Engineer: The target is a HicA family addiction module toxin from a Bacteroidales bacterium: MKFKIKINEDTSFSDIRLELENLRAAPVTEIPLNHLRKIIEFLGASEVPASGSSVRFRHHILDDHPYYHGYFQIHKIHKGGDKDQIKKNDYSRILHPTLITIIELLEK

The starting binder is a nanobody, numbered sequentially rather than by an antibody scheme: QVQLVESGGGLVQAGGSLRLSCTASGRTDSIGVTAWFRQAPGKERDRVSAIRWSDGTTWYHDSVKGRFTISRDNAKNTVYLQMNSLKPEDTAVYYCAASLANRLKEVSDAQYWGQGTQVTVSS

Modelled complex:
């Protein structure tokens, strides 16, 4: 299955919401980390140092959020090179709601 | 969170030049894109130019290409719009805007706005 969204300046938050739902509904067990990085970076987050299998991000819209305090993270499955993956269940439970929250805050 | 202050507007004859400044304060490291919009009487607020802070990539509306230049000074948290060869149709209130995402194409993309500065180009 190809991940179909092309992310550029013309991409809307509605396009991102649709892609986030498509990823949640996709019949896969893993999602490429680099695909998620493109979405996360477009929303304005920066990747920051983390230990082990953790992938950690900073977004200033979350600075005053009582749960996130400006940061969020998820564990990766190391495959080497640019092939690292995220478990679909972890995306659905952790990253999807986080990215929806960021979009909601940006649209306020 | 972020405050934007414009300056440099005024009255100028056609063919003249102005330089607008937009200085950011507060959590300025959070800004992804800064843009200039303008609104003439009876018209919608339209994007004139934009600059992405991460890599300096710029965009221009076709009506201003070759005449306007956007630039930044990271040390001063300031974005400039150099406006040359001004025409009466450039008359508008010019607004500085900032997005915390890497998109600022439309009015609804901005989280922060300046107060606006009037540019009037007489014929």

Where does it sit?

Analyst: On a site combining the target's acidic loop at E9 and D10, hydrophobic helix residues F13, F42, L43, I61 and L106, and a polar patch at H60 and D63. The binder's CDR3 covers the hydrophobic part and reaches the loop, as do its framework R47 and CDR2 W59, while CDR1 meets the polar patch. All structures and outcomes here are computed, not measured.

Engineer: Binder L100, in CDR3, rests against target I61. Is the interaction likely to be reinforced by L100->V?

Analyst: No, it is predicted to be undermined. Valine still touches I61, but being shorter, it probably fills the space less well.

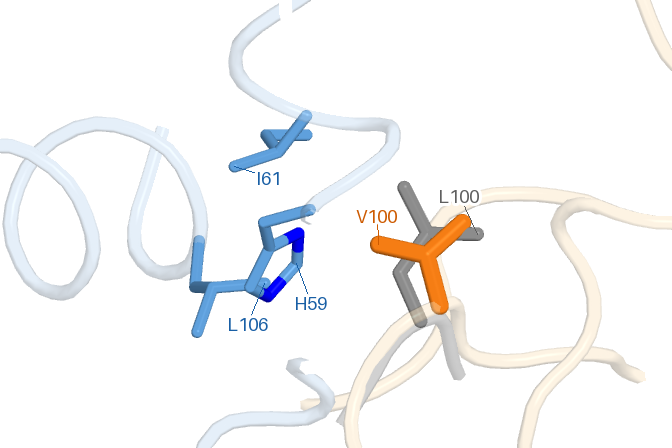
L100->V near target H59, I61 and L106, with the old side chain gray, the new one orange and target residues blue. In every panel, a dashed line is a polar contact in that particular model; the text goes by what most predictions agree on, which may be fewer bonds.

Engineer: Should L100->F, putting a ring at that I61 contact, be avoided?

Analyst: Yes, predicted binding drops sharply. No reliable pose emerges, so contacts cannot explain the loss.

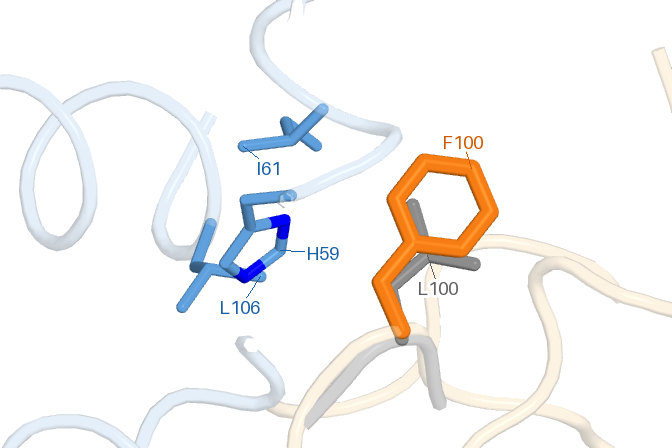
L100->F near target H59, I61 and L106.

Engineer: What's the verdict on L100->I, which offers target I61 an isomer of leucine?

Analyst: Unfavorable: much weaker predicted binding. The binder's placement is uncertain, but since the size is unchanged, where the side chain branches may matter.

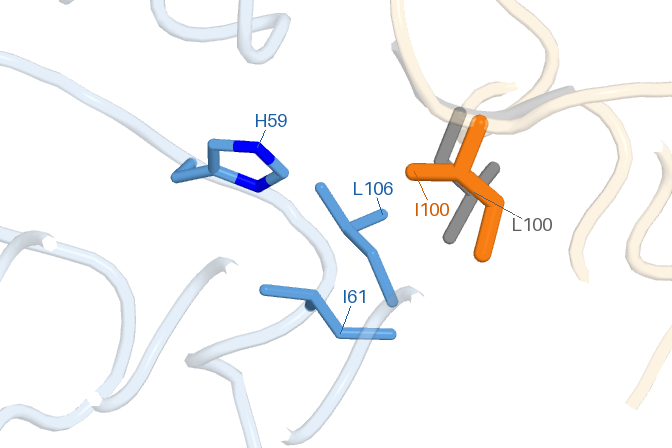
L100->I beside target H59, I61 and L106.

Engineer: Binder N102, in CDR3, hydrogen-bonds to the backbones of target E41 and F42 and lies against F42. Is predicted binding worse or better with N102->Q?

Analyst: Better, and this becomes the running best. Glutamine keeps both F42 contacts but loses the E41 bond. Its extra length may fit more comfortably, though the contacts don't explain the gain.

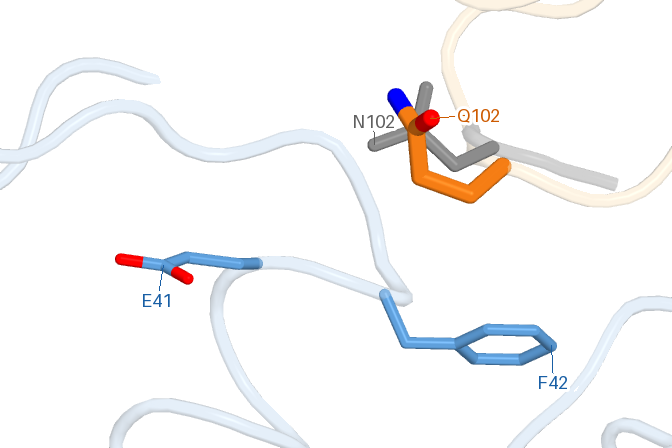
N102->Q with target E41 and F42.

Engineer: Binder R27, in CDR1, forms a salt bridge with target D63. Binder R103, in CDR3, hydrogen-bonds to the target backbone at E9 and T11 and touches S12 and F42. Is R27->G/R103->F expected to bind better than the running best?

Analyst: No, it is predicted to be far poorer. Glycine makes no lasting contact, and phenylalanine meets target S12, F13 and F42 without the backbone bonds. Binder L100 gains target L106, but binder W59 loses a hydrogen bond to target E9, and binder A101 loses target F13. The missing polar contacts probably hurt, though neither change can be blamed alone.

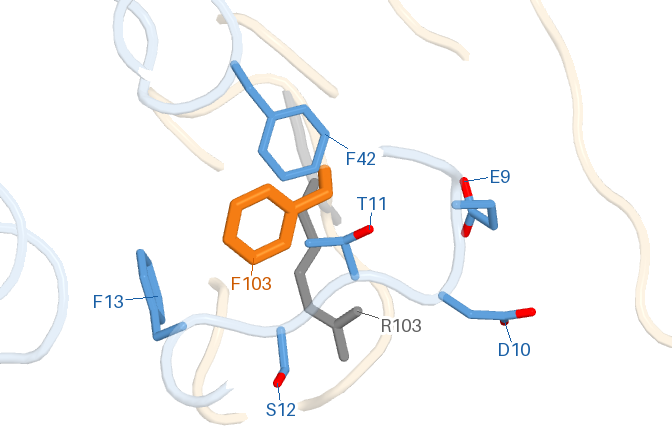
R103->F among target E9, T11, S12, F13 and F42.

Engineer: Binder K105, in CDR3, forms a salt bridge with target D10. Is K105->D predicted to bind less well than the running best?

Analyst: Yes, far less well, with no dependable modelled pose. Aspartate is probably repelled by the acidic loop.

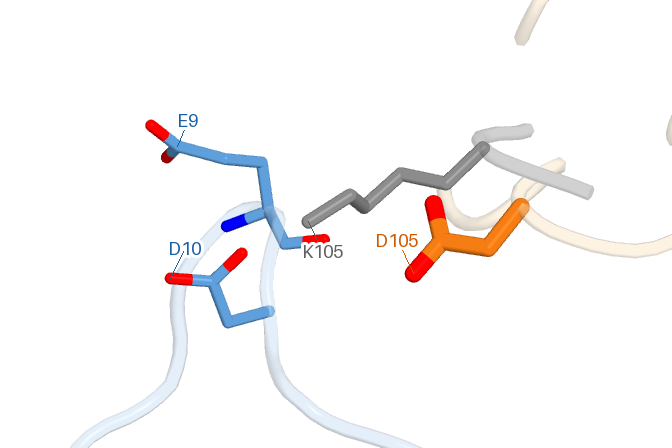
K105->D near target E9 and D10.

Engineer: Back to binder R27 and its bridge to target D63. Is R27->K likely to reinforce the interaction?

Analyst: Yes, the prediction is stronger binding, and the change is carried forward. Lysine makes the same bridge, so the contacts leave its advantage unexplained.

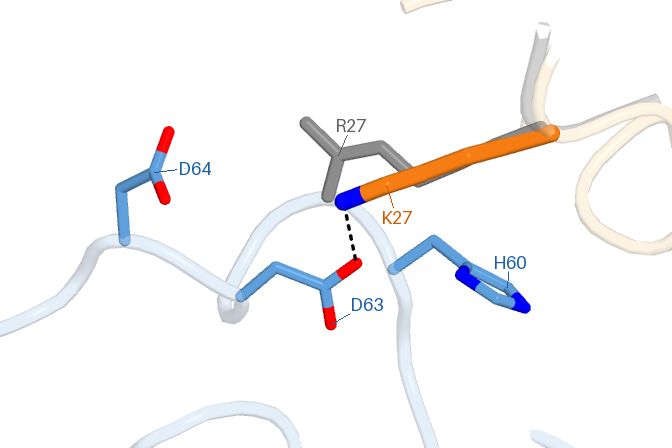
R27->K with target H60, D63 and D64.

Engineer: Binder D29, in CDR1, hydrogen-bonds to target H60, while binder L100 touches target I61. Should D29->T/L100->K be avoided?

Analyst: Yes, computed binding falls steeply, and the pose is unresolved. A charge against hydrophobic I61 could be costly, but this step doesn't separate the changes.

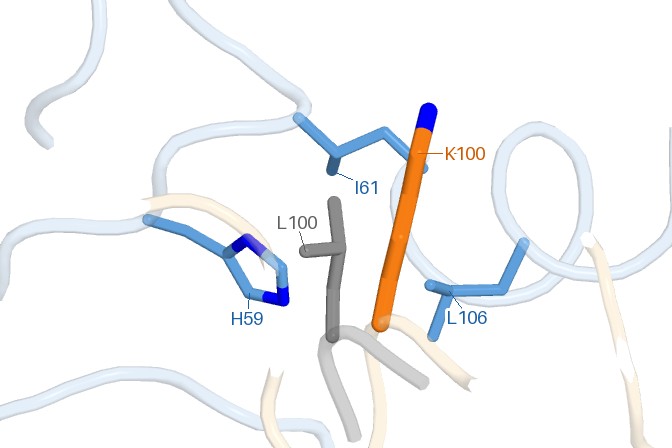
L100->K near target H59, I61 and L106.

Engineer: Binder Q111, in CDR3, hydrogen-bonds to the backbone of target L106. What's the verdict on L100->M/Q111->P, which also alters the I61 contact?

Analyst: Unfavorable: far weaker expected binding, with no trustworthy placement. Proline cannot donate that bond and may distort the loop, though methionine could also contribute.

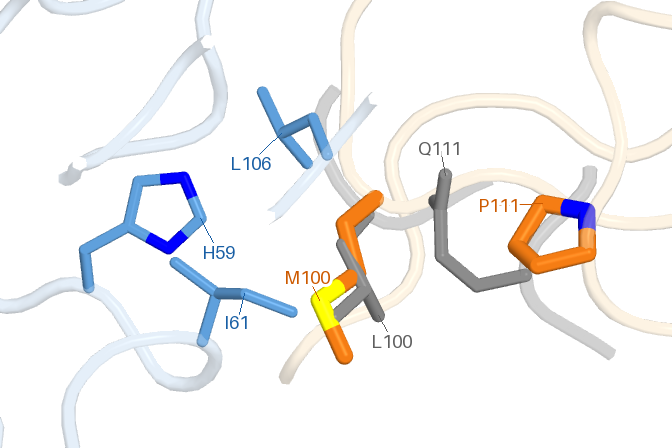
L100->M/Q111->P with target H59, I61 and L106.

Engineer: Is predicted binding worse or better with K105->R, at the bridge to target D10?

Analyst: Neither; it is about unchanged, so lysine stays. Arginine bridges to both target E9 and D10, which suggests that positive charge matters more than an extra partner.

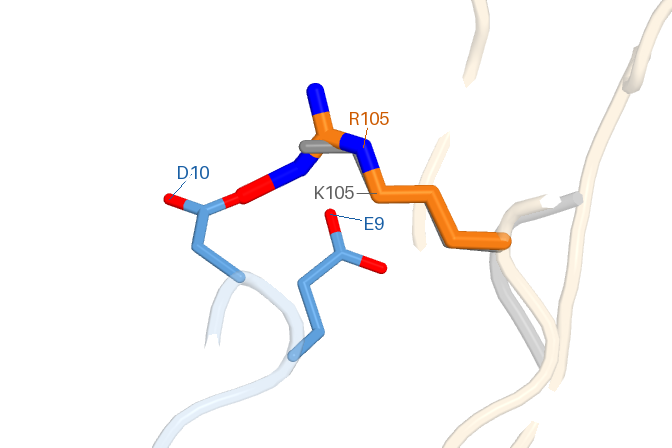
K105->R beside target E9 and D10.

Engineer: Binder D29 bonds to target H60, and binder R103 holds the target backbone at E9 and T11 while touching T11, S12 and F42. Is D29->Y/R103->I modelled as a better binder than the running best?

Analyst: No, as a much poorer one. Tyrosine leans on target H60, isoleucine meets target F13 and F42, and binder R47 loses its salt bridge to target E9. Packing seems a poor substitute for the hydrogen bonds, though either change could be responsible.

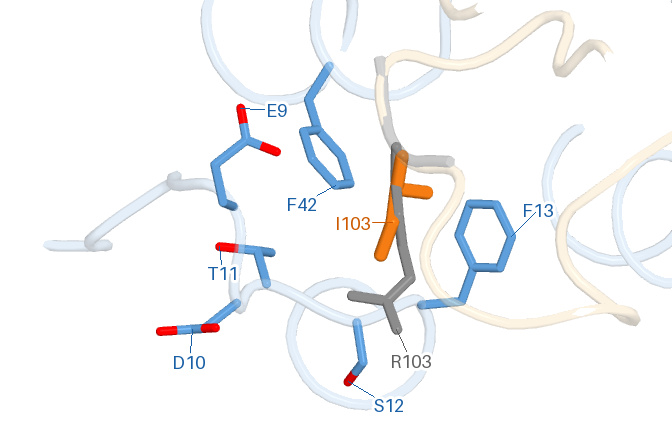
R103->I among target E9, T11, S12, F13 and F42.

Engineer: With K27 and Q102 now in the binder, L100 still touches target I61. Is L100->F predicted to bind less well here?

Analyst: Yes, less well. The ring reaches target H59, I61 and L106, but wider contact apparently doesn't mean a better fit.

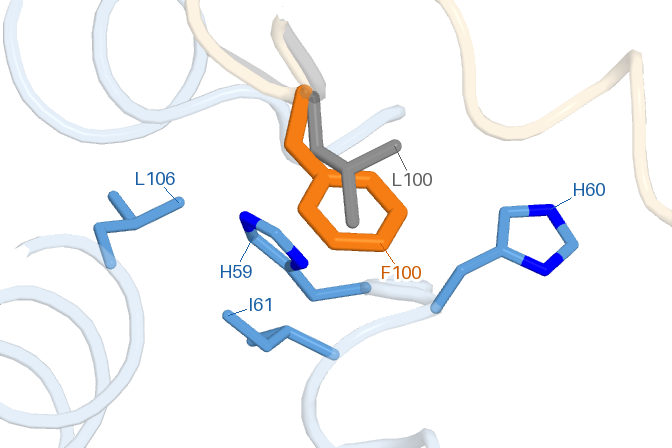
L100->F with target H59, H60, I61 and L106.

Engineer: Binder G32 in CDR1 and W53 in CDR2 have no consistent target contact. Is G32->L/W53->V likely to reinforce the interaction?

Analyst: Yes, it is predicted to, and both changes join the running best. Leucine settles against target G44, while valine makes no stable contact. Glycine leaves backbone exposed for leucine to cover, a plausible benefit, although an indirect effect of valine remains possible.

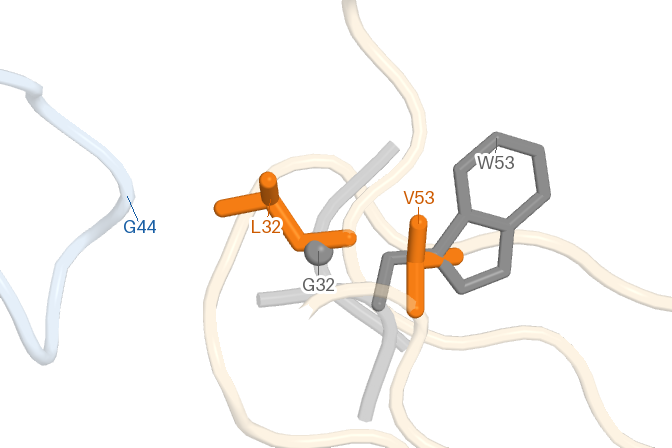
G32->L/W53->V with target G44.

Engineer: On this new running best, should L100->F be avoided at the contact with target I61?

Analyst: Yes, predicted binding drops heavily. Phenylalanine now touches only I61, as leucine does, so its shape is the likelier problem.

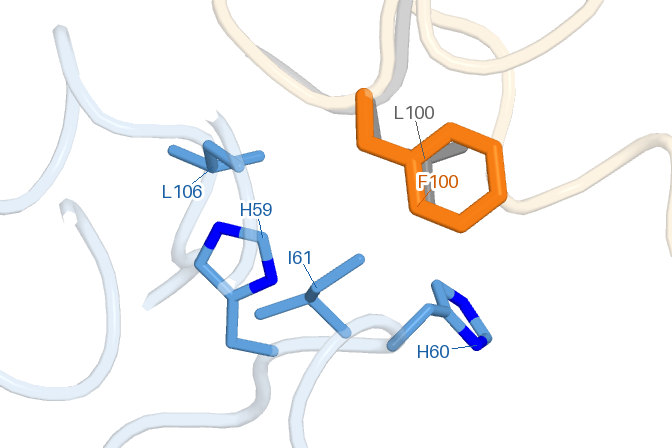
L100->F beside target H59, H60, I61 and L106.

Engineer: Binder L32 covers target G44. What's the verdict on L32->T?

Analyst: Unfavorable: weaker computed binding. The smaller, more polar threonine only grazes G44. This lone change supports the idea that covering that spot helps.

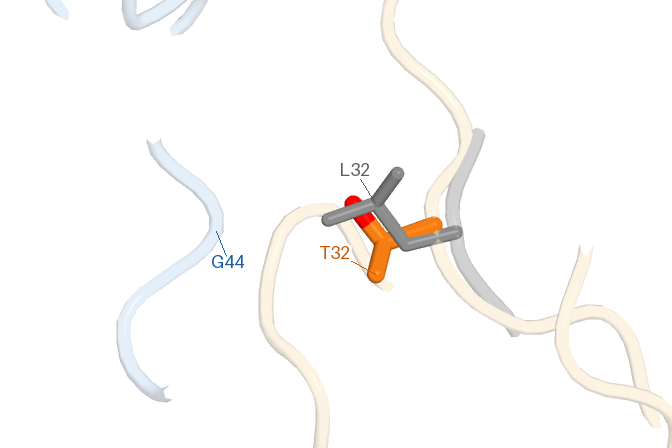
L32->T near target G44.

Engineer: Binder W59 lies against target E9 and hydrogen-bonds to it. Is expected binding worse or better with L32->W/W59->A, which also alters the G44 contact?

Analyst: Neither; it is about level, and the running best stands. The new tryptophan covers target G44 and bonds to its backbone, while alanine hardly reaches E9. A gain may offset a loss, or both may be minor.

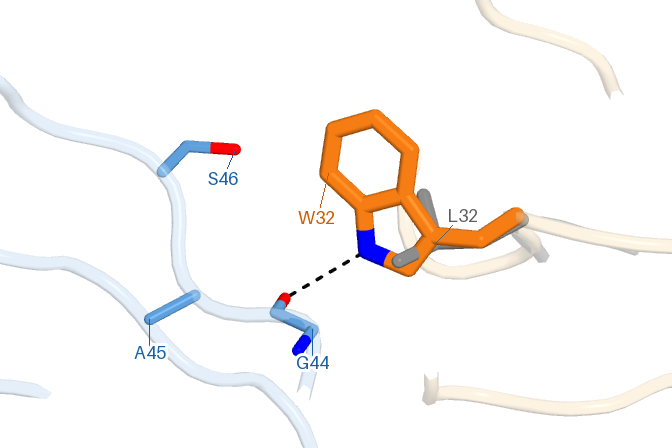
L32->W with target G44, A45 and S46.

Engineer: Binder Q102 touches target F42, and their backbones share a hydrogen bond. Is the Q102->M version predicted to be a better binder?

Analyst: No, they're on par, and glutamine stays. Methionine keeps both contacts, suggesting that length counts for more here than an amide group.

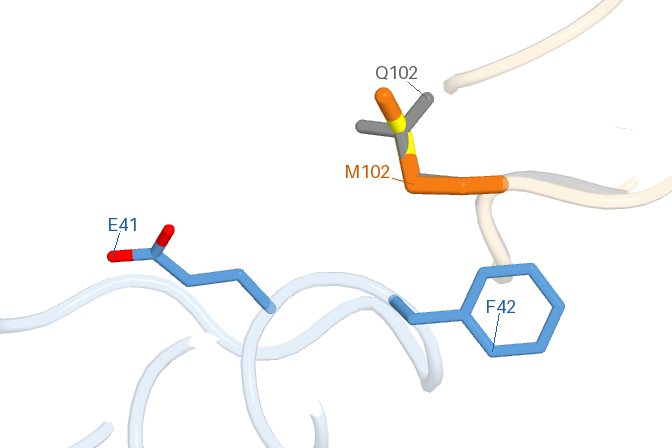
Q102->M beside target E41 and F42.

Engineer: Binder L100 meets target I61, and binder R103 retains its bonds to the target's E9 and T11 backbone. Is L100->F/R103->A expected to bind less well than the running best?

Analyst: Yes, far less well. Phenylalanine shifts to target L106, and alanine touches target S12, F13 and F42 without those bonds. Binder R47 gains a backbone bond to target E9 and a bridge to D10, while binder K105 merely touches D10. Binder L32 and A101 lose target G44 and L106, respectively. The interface seems to rearrange, and neither change can be singled out.

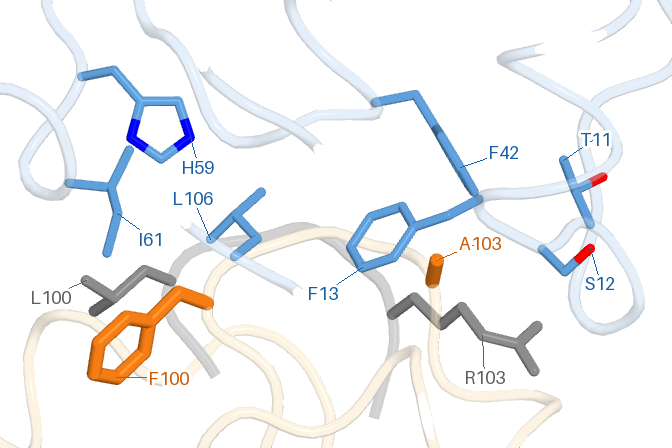
L100->F/R103->A with target S12, F13, F42, I61 and L106.

Engineer: Is the interaction likely to be reinforced by L100->W, replacing the leucine against target I61?

Analyst: No, it is predicted to be badly undermined. Tryptophan touches target H60 and I61, but is probably too bulky to sit as leucine does.

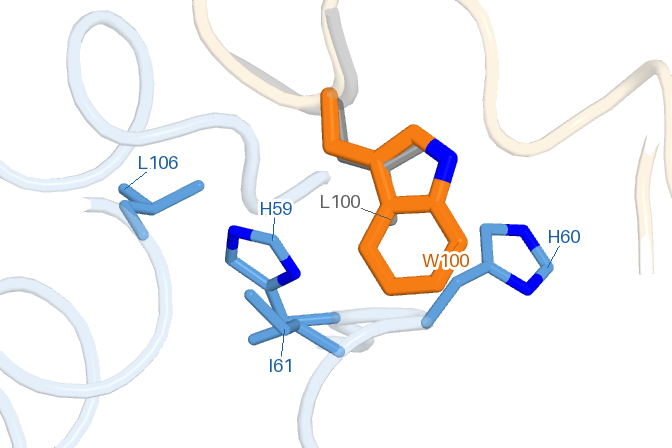
L100->W near target H59, H60, I61 and L106.

Engineer: Which design comes out best overall?

Analyst: The one carrying R27->K/G32->L/W53->V/N102->Q, with a confidently modelled interface and far better predicted binding than the start: QVQLVESGGGLVQAGGSLRLSCTASGKTDSILVTAWFRQAPGKERDRVSAIRVSDGTTWYHDSVKGRFTISRDNAKNTVYLQMNSLKPEDTAVYYCAASLAQRLKEVSDAQYWGQGTQVTVSS

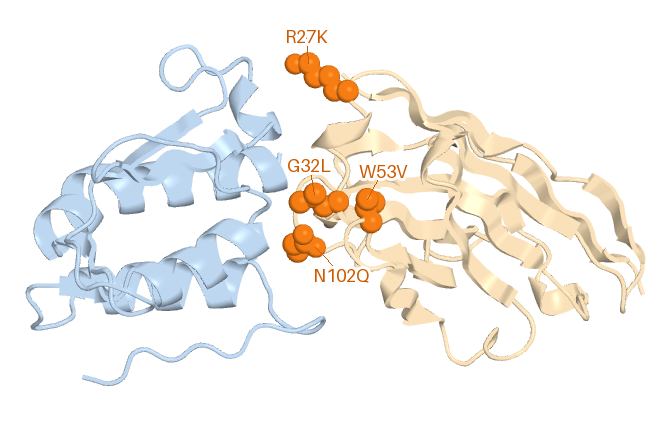
The final complex, with the target pale blue, the binder pale orange and side chains that differ from the start as orange spheres.

Engineer: What does this target want from a binder?

Analyst: The predictions favor a closely fitted CDR3 with positive charges around it. At binder position 100, they favor leucine against target I61. Binder A101 sits among target F13, L43 and L106, and binder Q111 bonds to the L106 backbone, though neither is tested alone. Binder position 102 suits glutamine or methionine against target F42, and position 32 suits a sizeable hydrophobic side chain over target G44.

For the acidic patches, they favor lysine at binder 27 facing target D63, and lysine or arginine at binder 105 facing target D10, with binder R47 and W59 meeting target E9. They also favor keeping binder R103 and its backbone bonds, although that evidence comes only from paired changes.

They argue against beta-branched or aromatic residues at binder 100, a negative charge at 105, and trading the hydrogen bonds at 103 for hydrophobic contact.